Nanobody design against the PpiC domain of Lactiplantibacillus plantarum foldase PrsA 1

Target sequence: EPKVTVQHILVAKSATADKVLDALKKDSSQANFTKLAKKYSTDTTTKNDGGKLSAFDNTNTSYSSKFLTAAFKLKNGEYTTSAVKTSNGYEIIRMIK

Starting nanobody, numbered sequentially along the chain: QVQLQESGGGLVQAGGSLRLSCAASGNTSSIISMGWYRQAPGKEREFVAGIGSDYTNYADSVKGRFTISRDNAKNTVYLQMNSLKPEDTAVYYCAASVRGSDDIYWGQGTQVTVSS

Computed backbone of the complex, before any changes:
């Protein structure tokens, strides 16, 4: 199963997700996403590493189907231009590789 | 609301070990992830280790020396600190993120002092 490596930002409120998305419209680079994760993400495990997740395939049950579907649609360098609503909150996901 | 209480800090000689505990109480079912941060005098609080649903993450400065683990039945995370160095001296804070809040919840901190 092919694996992907992404970075993500988890926030609780859609207004916070909008702030992150507004910033990504101006600069969608990995460096800027990393800065935004440190500032906004509530995922204490990944925020200080720029939101990076360990590589996963599309069968990983630790992630919701909405998260997996959104992540696997992305090409390298693309990000979810609208927030992905999951049971944990709002996710913004960027493909690294 | 979630409350976090750290314990296990103290004075230890360089090369020694300590185990920190962070017990969570209150609305613990809403916790998404937990972790440890530390703050030395005159420095900003920095990430040490975190534990989520299926992974752990460590700051480079502690990799190979510190291990984070979790006992879900007790709503407690642990930080096993081995091969301690004087530069590990800091107040160690437990942190948690919870579903529905953009805030990170913090404990009161526990002092770790590593003497040479």
């Amino acid at each position: 199963e092919p694996k992907v490596t992404v970075q993500h930002i988890l926030v609780a409120k859609s207004a916070t997700a909008d702030k992150v998305l507004d910033a990504l419209k101006k600069d969608s680079s990995q460096a800027n996403f990393t800065k935004l994760a440190k500032k906004y993400s509530t995922d204490t495990t990944t925020k200080n590493d720029g939101g990076k997740l360990s590589a996963f395939d599309n069968t990983n049950t630790s992630y919701s189907s909405k998260f997996l579907t959104a992540a696997f649609k992305l090409k390298n360098g693309e990000y979810t231009t609208s927030a992905v609503k999951t049971s944990n909150g709002y996710e913004i996901i960027r493909m690294i590789k | 609301q979630v409350q976090l209480q750290e314990s296990g800090g103290g004075l230890v000689q360089a090369g020694g070990s300590l185990r920190l505990s962070c017990a969570a109480s209150g609305n613990t079912s809403s916790i998404i992830s937990m972790g440890w941060y530390r703050q030395a005098p005159g420095k900003e609080r920095e990430f040490v280790a975190g534990i989520g649903s299926d992974y752990t993450n460590y700051a480079d400065s502690v990799k190979g020396r510190f291990t984070i683990s979790r006992d879900n039945a007790k709503n407690t995370v642990y930080l096993q600190m081995n091969s301690l160095k004087p530069e590990d001296t800091a107040v160690y804070y437990c942190a948690a993120s919870v579903r529905g809040s953009d805030d990170i919840y913090w404990g009161q901190g526990t002092q770790v002092t590593v003497s040479s």

All structures here are computed, and every effect on binding is a prediction, not a measurement.

1. The first mutant is S33F+G52R+S53T. In CDR1, S33 hydrogen-bonds to the target's T44; in CDR2, the G52 backbone bonds to target T45, while S53 has no persistent contact. The mutant ranks higher and becomes the baseline. F33 lies against the target's L10, D43 and T45, R52 forms a salt bridge with D43, and T53 stays unengaged. The binder's Y55 loses its hydrogen bond to D43. Aromatic packing and charge pairing could both help, but this comparison cannot separate them.

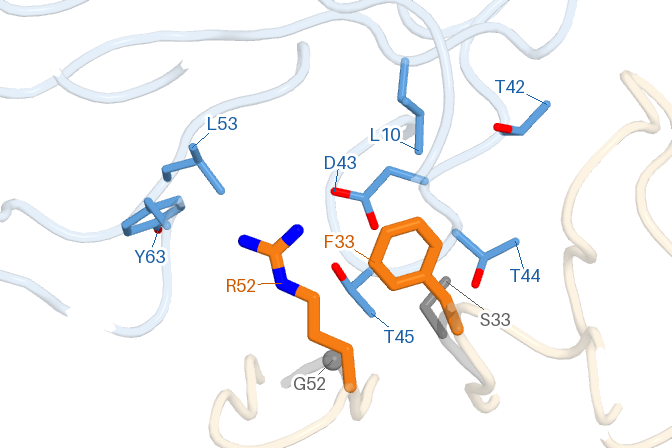
S33F and G52R near target L10, D43, T44 and T45, with old side chains gray, new ones orange and target residues blue. Dashes in these pictures mark polar contacts in a single prediction; the description keeps to bonds found in a majority of the models.

2. I104H replaces a CDR3 isoleucine that rests on the target's T42 and T44. It ranks far below the baseline, and no reliable binding arrangement emerges. A flat, polar imidazole is probably a poor substitute for branched hydrocarbon against these threonines.

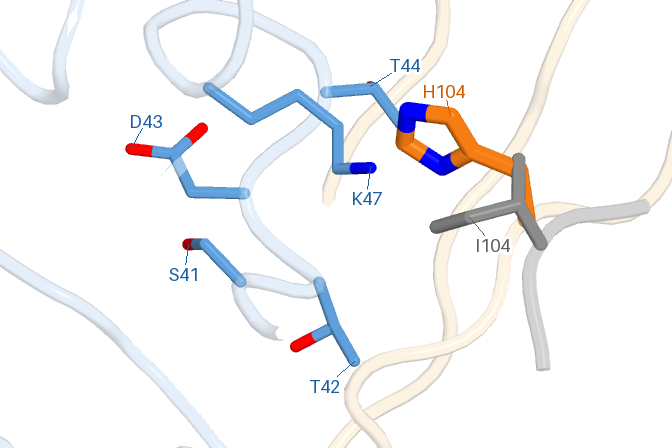
I104H, superposed on the earlier design's pose, near target T42, T44 and K47.

3. F33L exchanges the ring that covers the target's L10, D43 and T45 for a smaller aliphatic group. The replacement is predicted to impair binding. The mutant's placement is uncertain, but the result suggests that hydrophobicity alone is insufficient here.

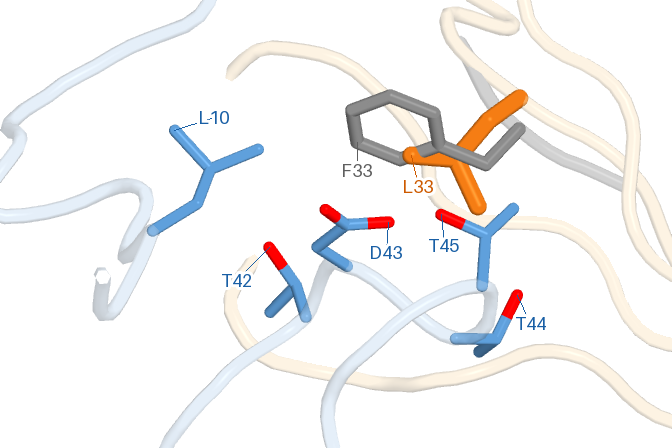
F33L beside target L10, D43, T44 and T45.

4. D102L alters a CDR3 aspartate that hydrogen-bonds to the target's A12 backbone and to T16, and packs against both residues. The ranking falls steeply, with no trustworthy pose. Leucine branches as aspartate does but cannot hydrogen-bond through its side chain, so it would likely leave those polar partners unsatisfied.

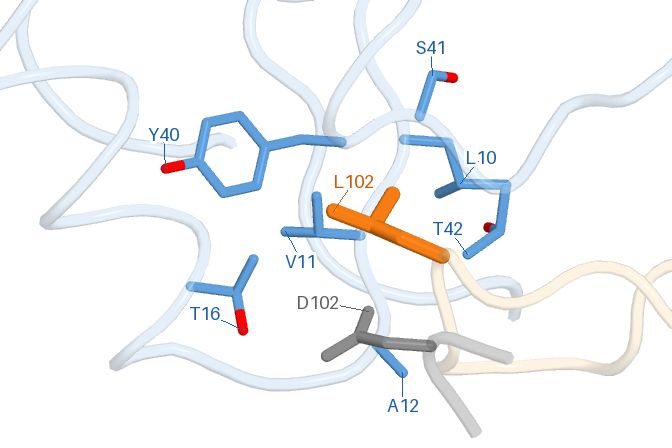
D102L, overlaid on the earlier design's pose, near target A12 and T16.

5. D102E keeps the carboxylate that meets the target's A12 and T16 but extends it by a methylene. This mutant ranks lower than the baseline, though less severely than the leucine. Its docking is unresolved; presumably the longer side chain has trouble placing its charge where aspartate does.

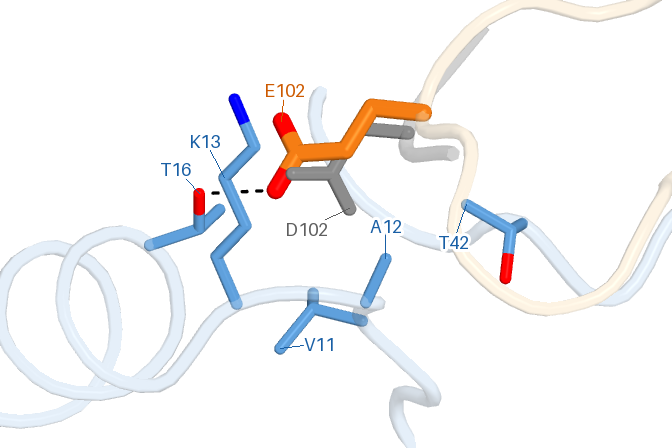
D102E near target A12, K13 and T16.

6. I32M+Y55H+I104T changes all three CDRs. In the baseline, I32 touches the target's N88, Y55 lies on L53 and S54, and I104 contacts T42 and T44. Together the replacements are predicted to impair binding, and the complex cannot be modeled with confidence. Reduced hydrophobic packing at binder positions 55 and 104 is a plausible cause, but no single replacement can be blamed.

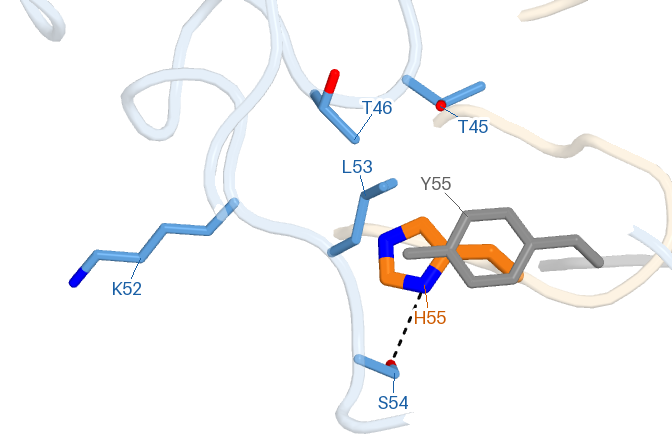
Y55H beside target K52, L53 and S54.

7. D54G removes a CDR2 side chain that hydrogen-bonds to the target's S62. The ranking is essentially unchanged, and the baseline keeps its aspartate. Glycine only grazes S62, so the bond seems to be worth little in this background, perhaps because water can replace it.

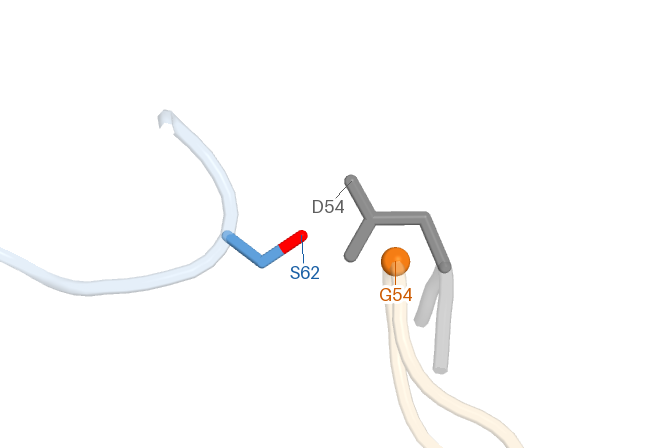
D54G next to target S62.

8. D102N swaps the carboxylate bonded to the target's A12 and T16 for a neutral amide of similar size. Binding is predicted to be greatly impaired, and the mutant finds no convincing orientation. Since glutamate does less harm, the negative charge appears to matter as well as the length.

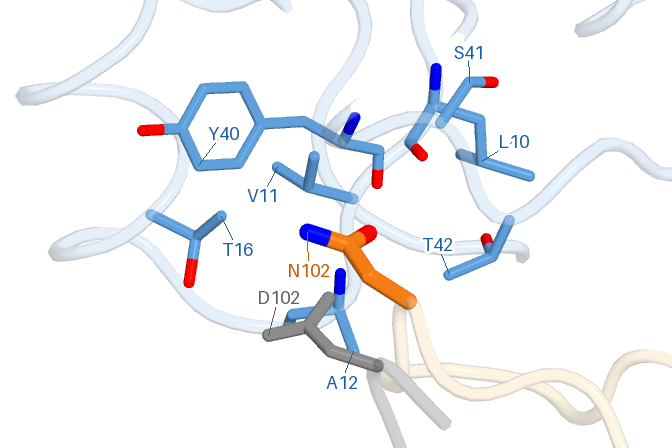
D102N, placed on the earlier design's pose, near target A12 and T16.

9. G50A adds a methyl group to a CDR2 glycine that just brushes the target's T45. It ranks lower. A50 does pack against T45, but the binder's framework residue F47 loses its own contact with that threonine. The methyl may simply displace a more useful neighbor.

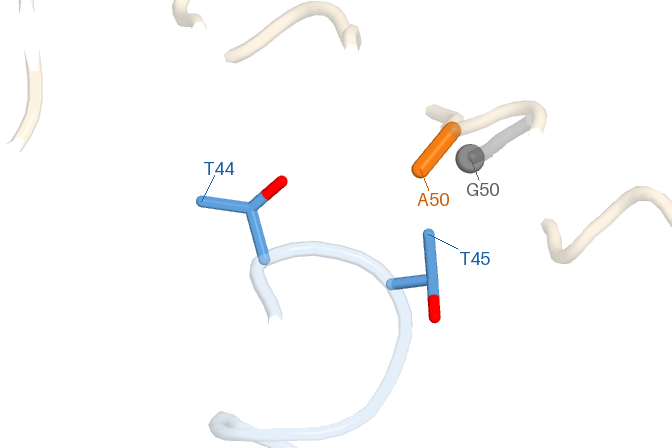
G50A beside target T44 and T45.

10. F33W+Y55V+A96V enlarges the ring on the target's L10, D43 and T45, shrinks the residue on L53 and S54, and adds bulk to a CDR3 alanine in marginal contact with T44. The combination ranks much lower and yields no dependable structure of the complex. Crowding around target D43 to T45 or poorer coverage of L53 could each be responsible.

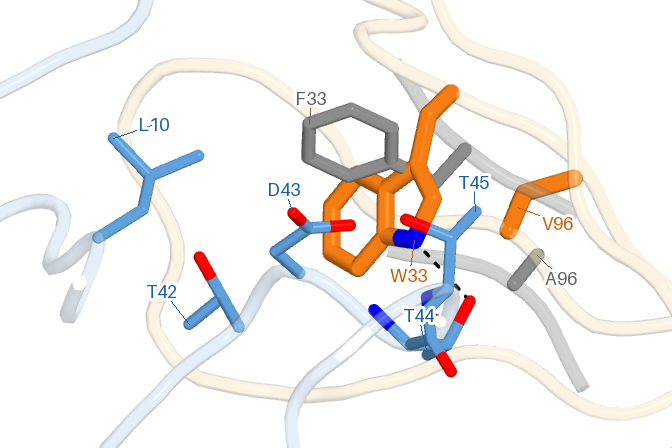
F33W and A96V around target L10, D43, T44 and T45.

11. Y55F removes the hydroxyl from the CDR2 ring that lies on the target's L53 and S54. This is predicted to improve binding greatly, and the mutant becomes the baseline. F55 keeps the same packing partners, and its neighbors engage more closely: R52 gains a hydrogen bond to target T45, while D54 packs on target S62 and bonds to Y63. In CDR3, S97 gives up its packing against target T42. The tyrosine hydroxyl had already lost its bond to D43 in the first mutant, so removing it may spare the cost of burying an unpaired polar group and let CDR2 settle.

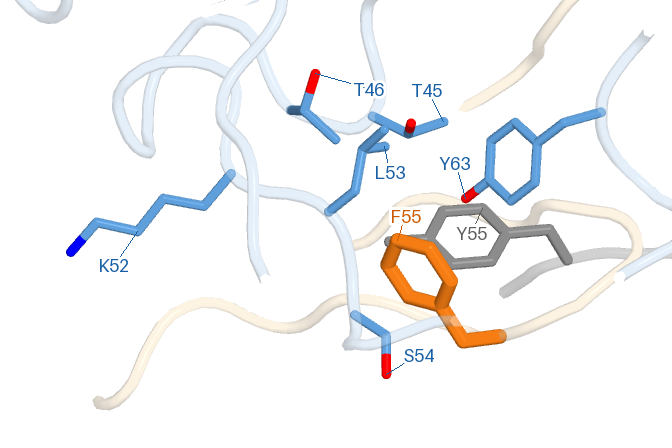
Y55F with target T45, L53, S54 and Y63.

12. S97R replaces a small CDR3 residue that hydrogen-bonds to the target's T42 backbone and to T44, including its backbone. The mutant ranks far lower, and its position on the target is undetermined. Serine works very close to the target's main chain, where there is probably no room for arginine.

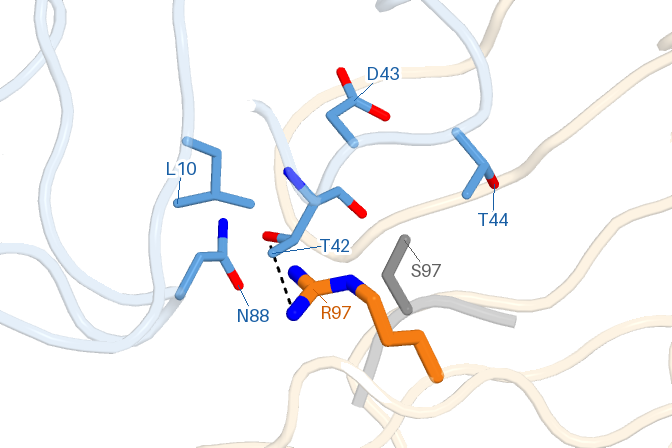
S97R near target T42, D43, T44 and N88.

13. F33S restores the starting serine in place of the ring on the target's L10, D43 and T45. A large drop in ranking follows. S33 recovers its hydrogen bonds to target T44, the binder's I32 picks up L10, and F55 gains contact with T45 and T46. However, R52 loses its bond to target T45 and D54 lets go of Y63. This isolates the value of F33 in the current baseline: the ring apparently both covers the target and supports the arrangement of CDR2.

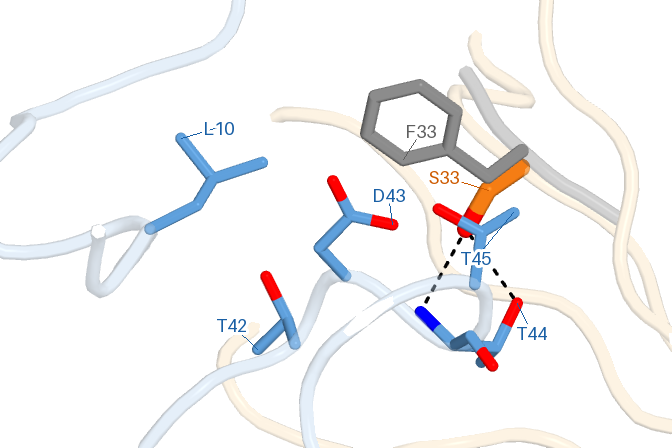
F33S with target L10, D43, T44 and T45.

14. F33L returns, now alongside F55, again replacing the phenylalanine on the target's L10, D43 and T45. It is predicted to impair binding severely. L33 contacts D43 and T44 but no longer reaches L10 or T45. The binder's Y37 and S97 gain some packing, yet R52 loses its bond to target T45, and D54 its packing on S62 and bond to Y63. As with serine, a smaller side chain seems unable to hold these contacts together.

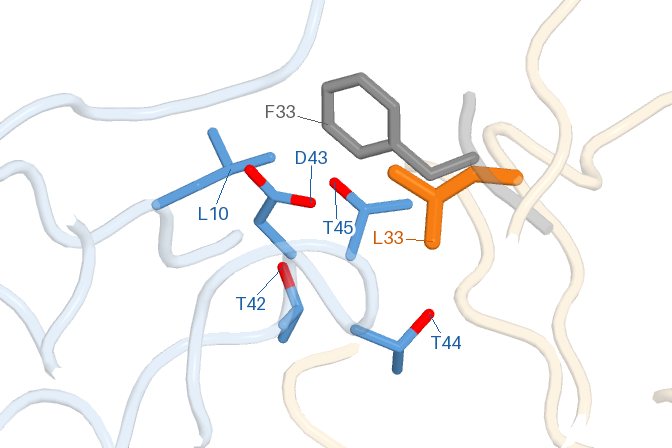
F33L in the F55 background, near target L10, D43, T44 and T45.

15. D102N is also repeated with F55 present, neutralizing the aspartate that bonds to and packs against the target's A12 and T16. Again the mutant ranks far lower. N102 keeps the hydrogen bonds but not the packing; elsewhere, the binder's F33 slips off target L10 and R99 gains packing on N88. Hydrogen bonds can therefore survive on paper while the ranking collapses, perhaps because a neutral amide is a weaker acceptor than a carboxylate.

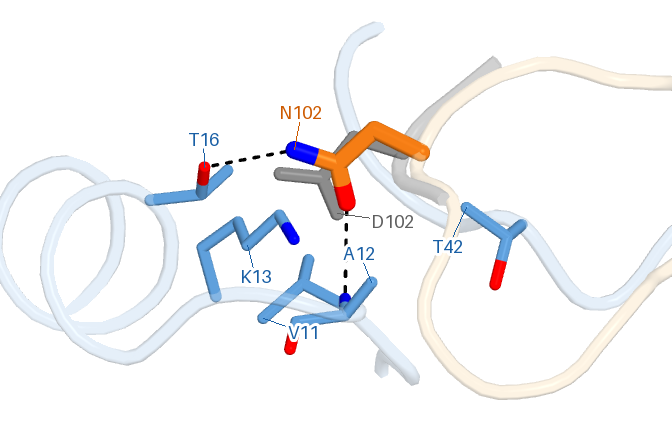
D102N with target A12, K13 and T16.

16. G35A adds a methyl group at the end of CDR1, where glycine makes only glancing contact with the target's T44. The mutant ranks higher and is carried forward as the baseline. A35 packs against T44, apparently filling a small gap. Unlike the alanine at binder position 50, it does so without costing a neighbor its contact.

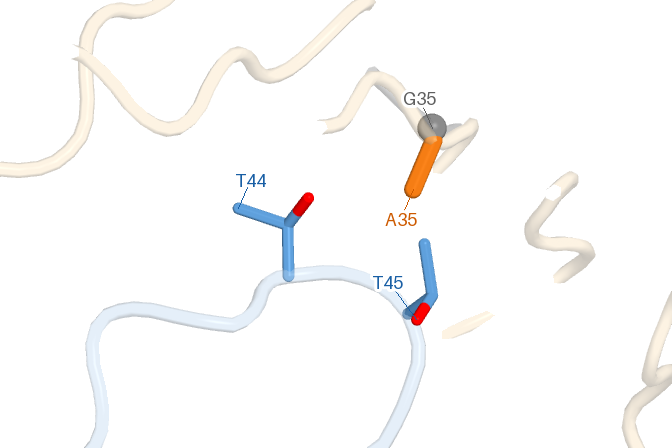
G35A beside target T44 and T45.

17. A35F+D54L+A96S replaces the alanine on the target's T44, the aspartate that contacts S62 and bonds to Y63, and the CDR3 alanine that skims T44. The predicted impairment of binding is large, and no credible pose is found. Phenylalanine may overfill the space at binder position 35, and leucine cannot keep the side-chain bond to Y63, but the individual effects are unknown.

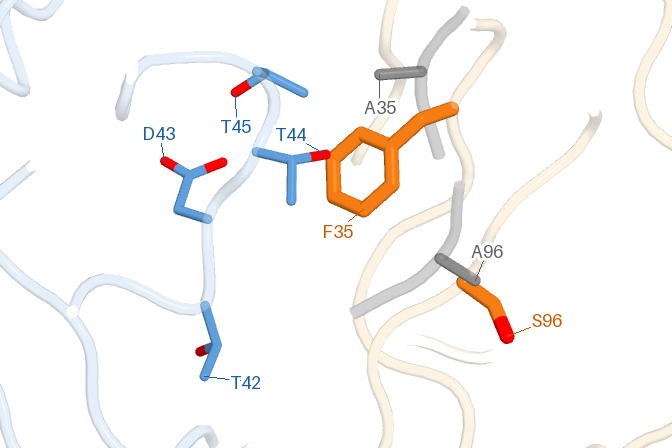
A35F and A96S around target T42, D43, T44 and T45.

18. I104L moves the branch point of the CDR3 side chain that now rests on the target's T44 and K47. It ranks far beneath the baseline. L104 retains T44 but loses K47. The binder's R52 also loses its bond to target T45, while T53 and A95 lose their packing on target S62 and T44, respectively. Because leucine and histidine both do badly, isoleucine's particular shape seems to matter, possibly in setting how the whole nanobody sits.

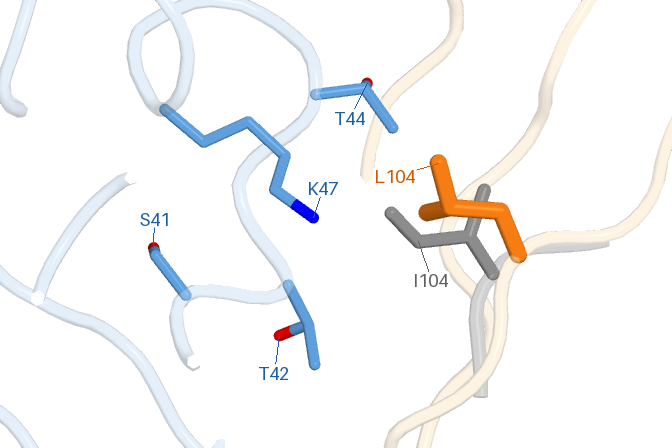
I104L near target T42, T44 and K47.

The best design overall is mutant 16, carrying S33F+G35A+G52R+S53T+Y55F. It ranks far higher than the starting nanobody, and its interface is predicted with confidence.

Final sequence: QVQLQESGGGLVQAGGSLRLSCAASGNTSSIIFMAWYRQAPGKEREFVAGIRTDFTNYADSVKGRFTISRDNAKNTVYLQMNSLKPEDTAVYYCAASVRGSDDIYWGQGTQVTVSS

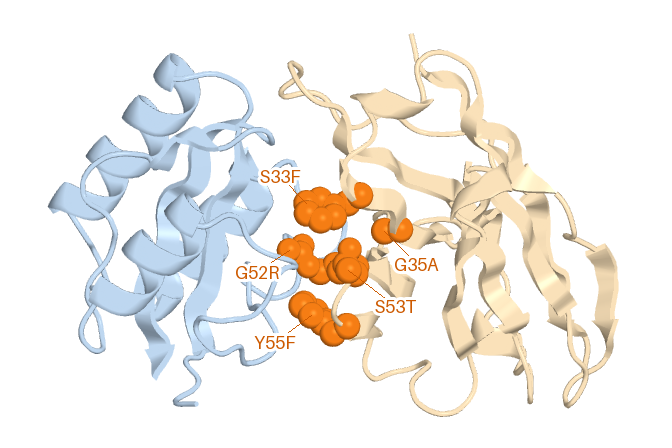
The final complex, with the target pale blue, the binder pale orange and the side chains that differ from the start as orange spheres.

The predictions favor a binder fitted closely around the target's T42 to T45 loop. Binder position 33 prefers phenylalanine across target L10, D43 and T45. Close to the loop, small residues suit best: alanine at 35, glycine at 50 and a hydrogen-bonding serine at 97. Isoleucine at 104 spans target T44 and K47. R52 pairs with target D43 and bonds to T45, although its contribution is never tested alone.

On either side, the favored residues are phenylalanine at binder position 55, against target L53 and S54, and a short, charged aspartate at 102, against A12 and T16. The binder's Y37 and F47 at target N48, and R99 at S87 and N88, also contribute contacts but are never varied. Position 54 tolerates glycine, though only tested before its bond to target Y63 appears.

The predictions argue against a smaller side chain at 33, a methyl at 50, a ring hydroxyl at 55 alongside R52, arginine at 97, and a neutral or longer residue at 102. Even conservative replacements such as D102N and I104L are costly, so similar chemistry is no assurance of a similar fit.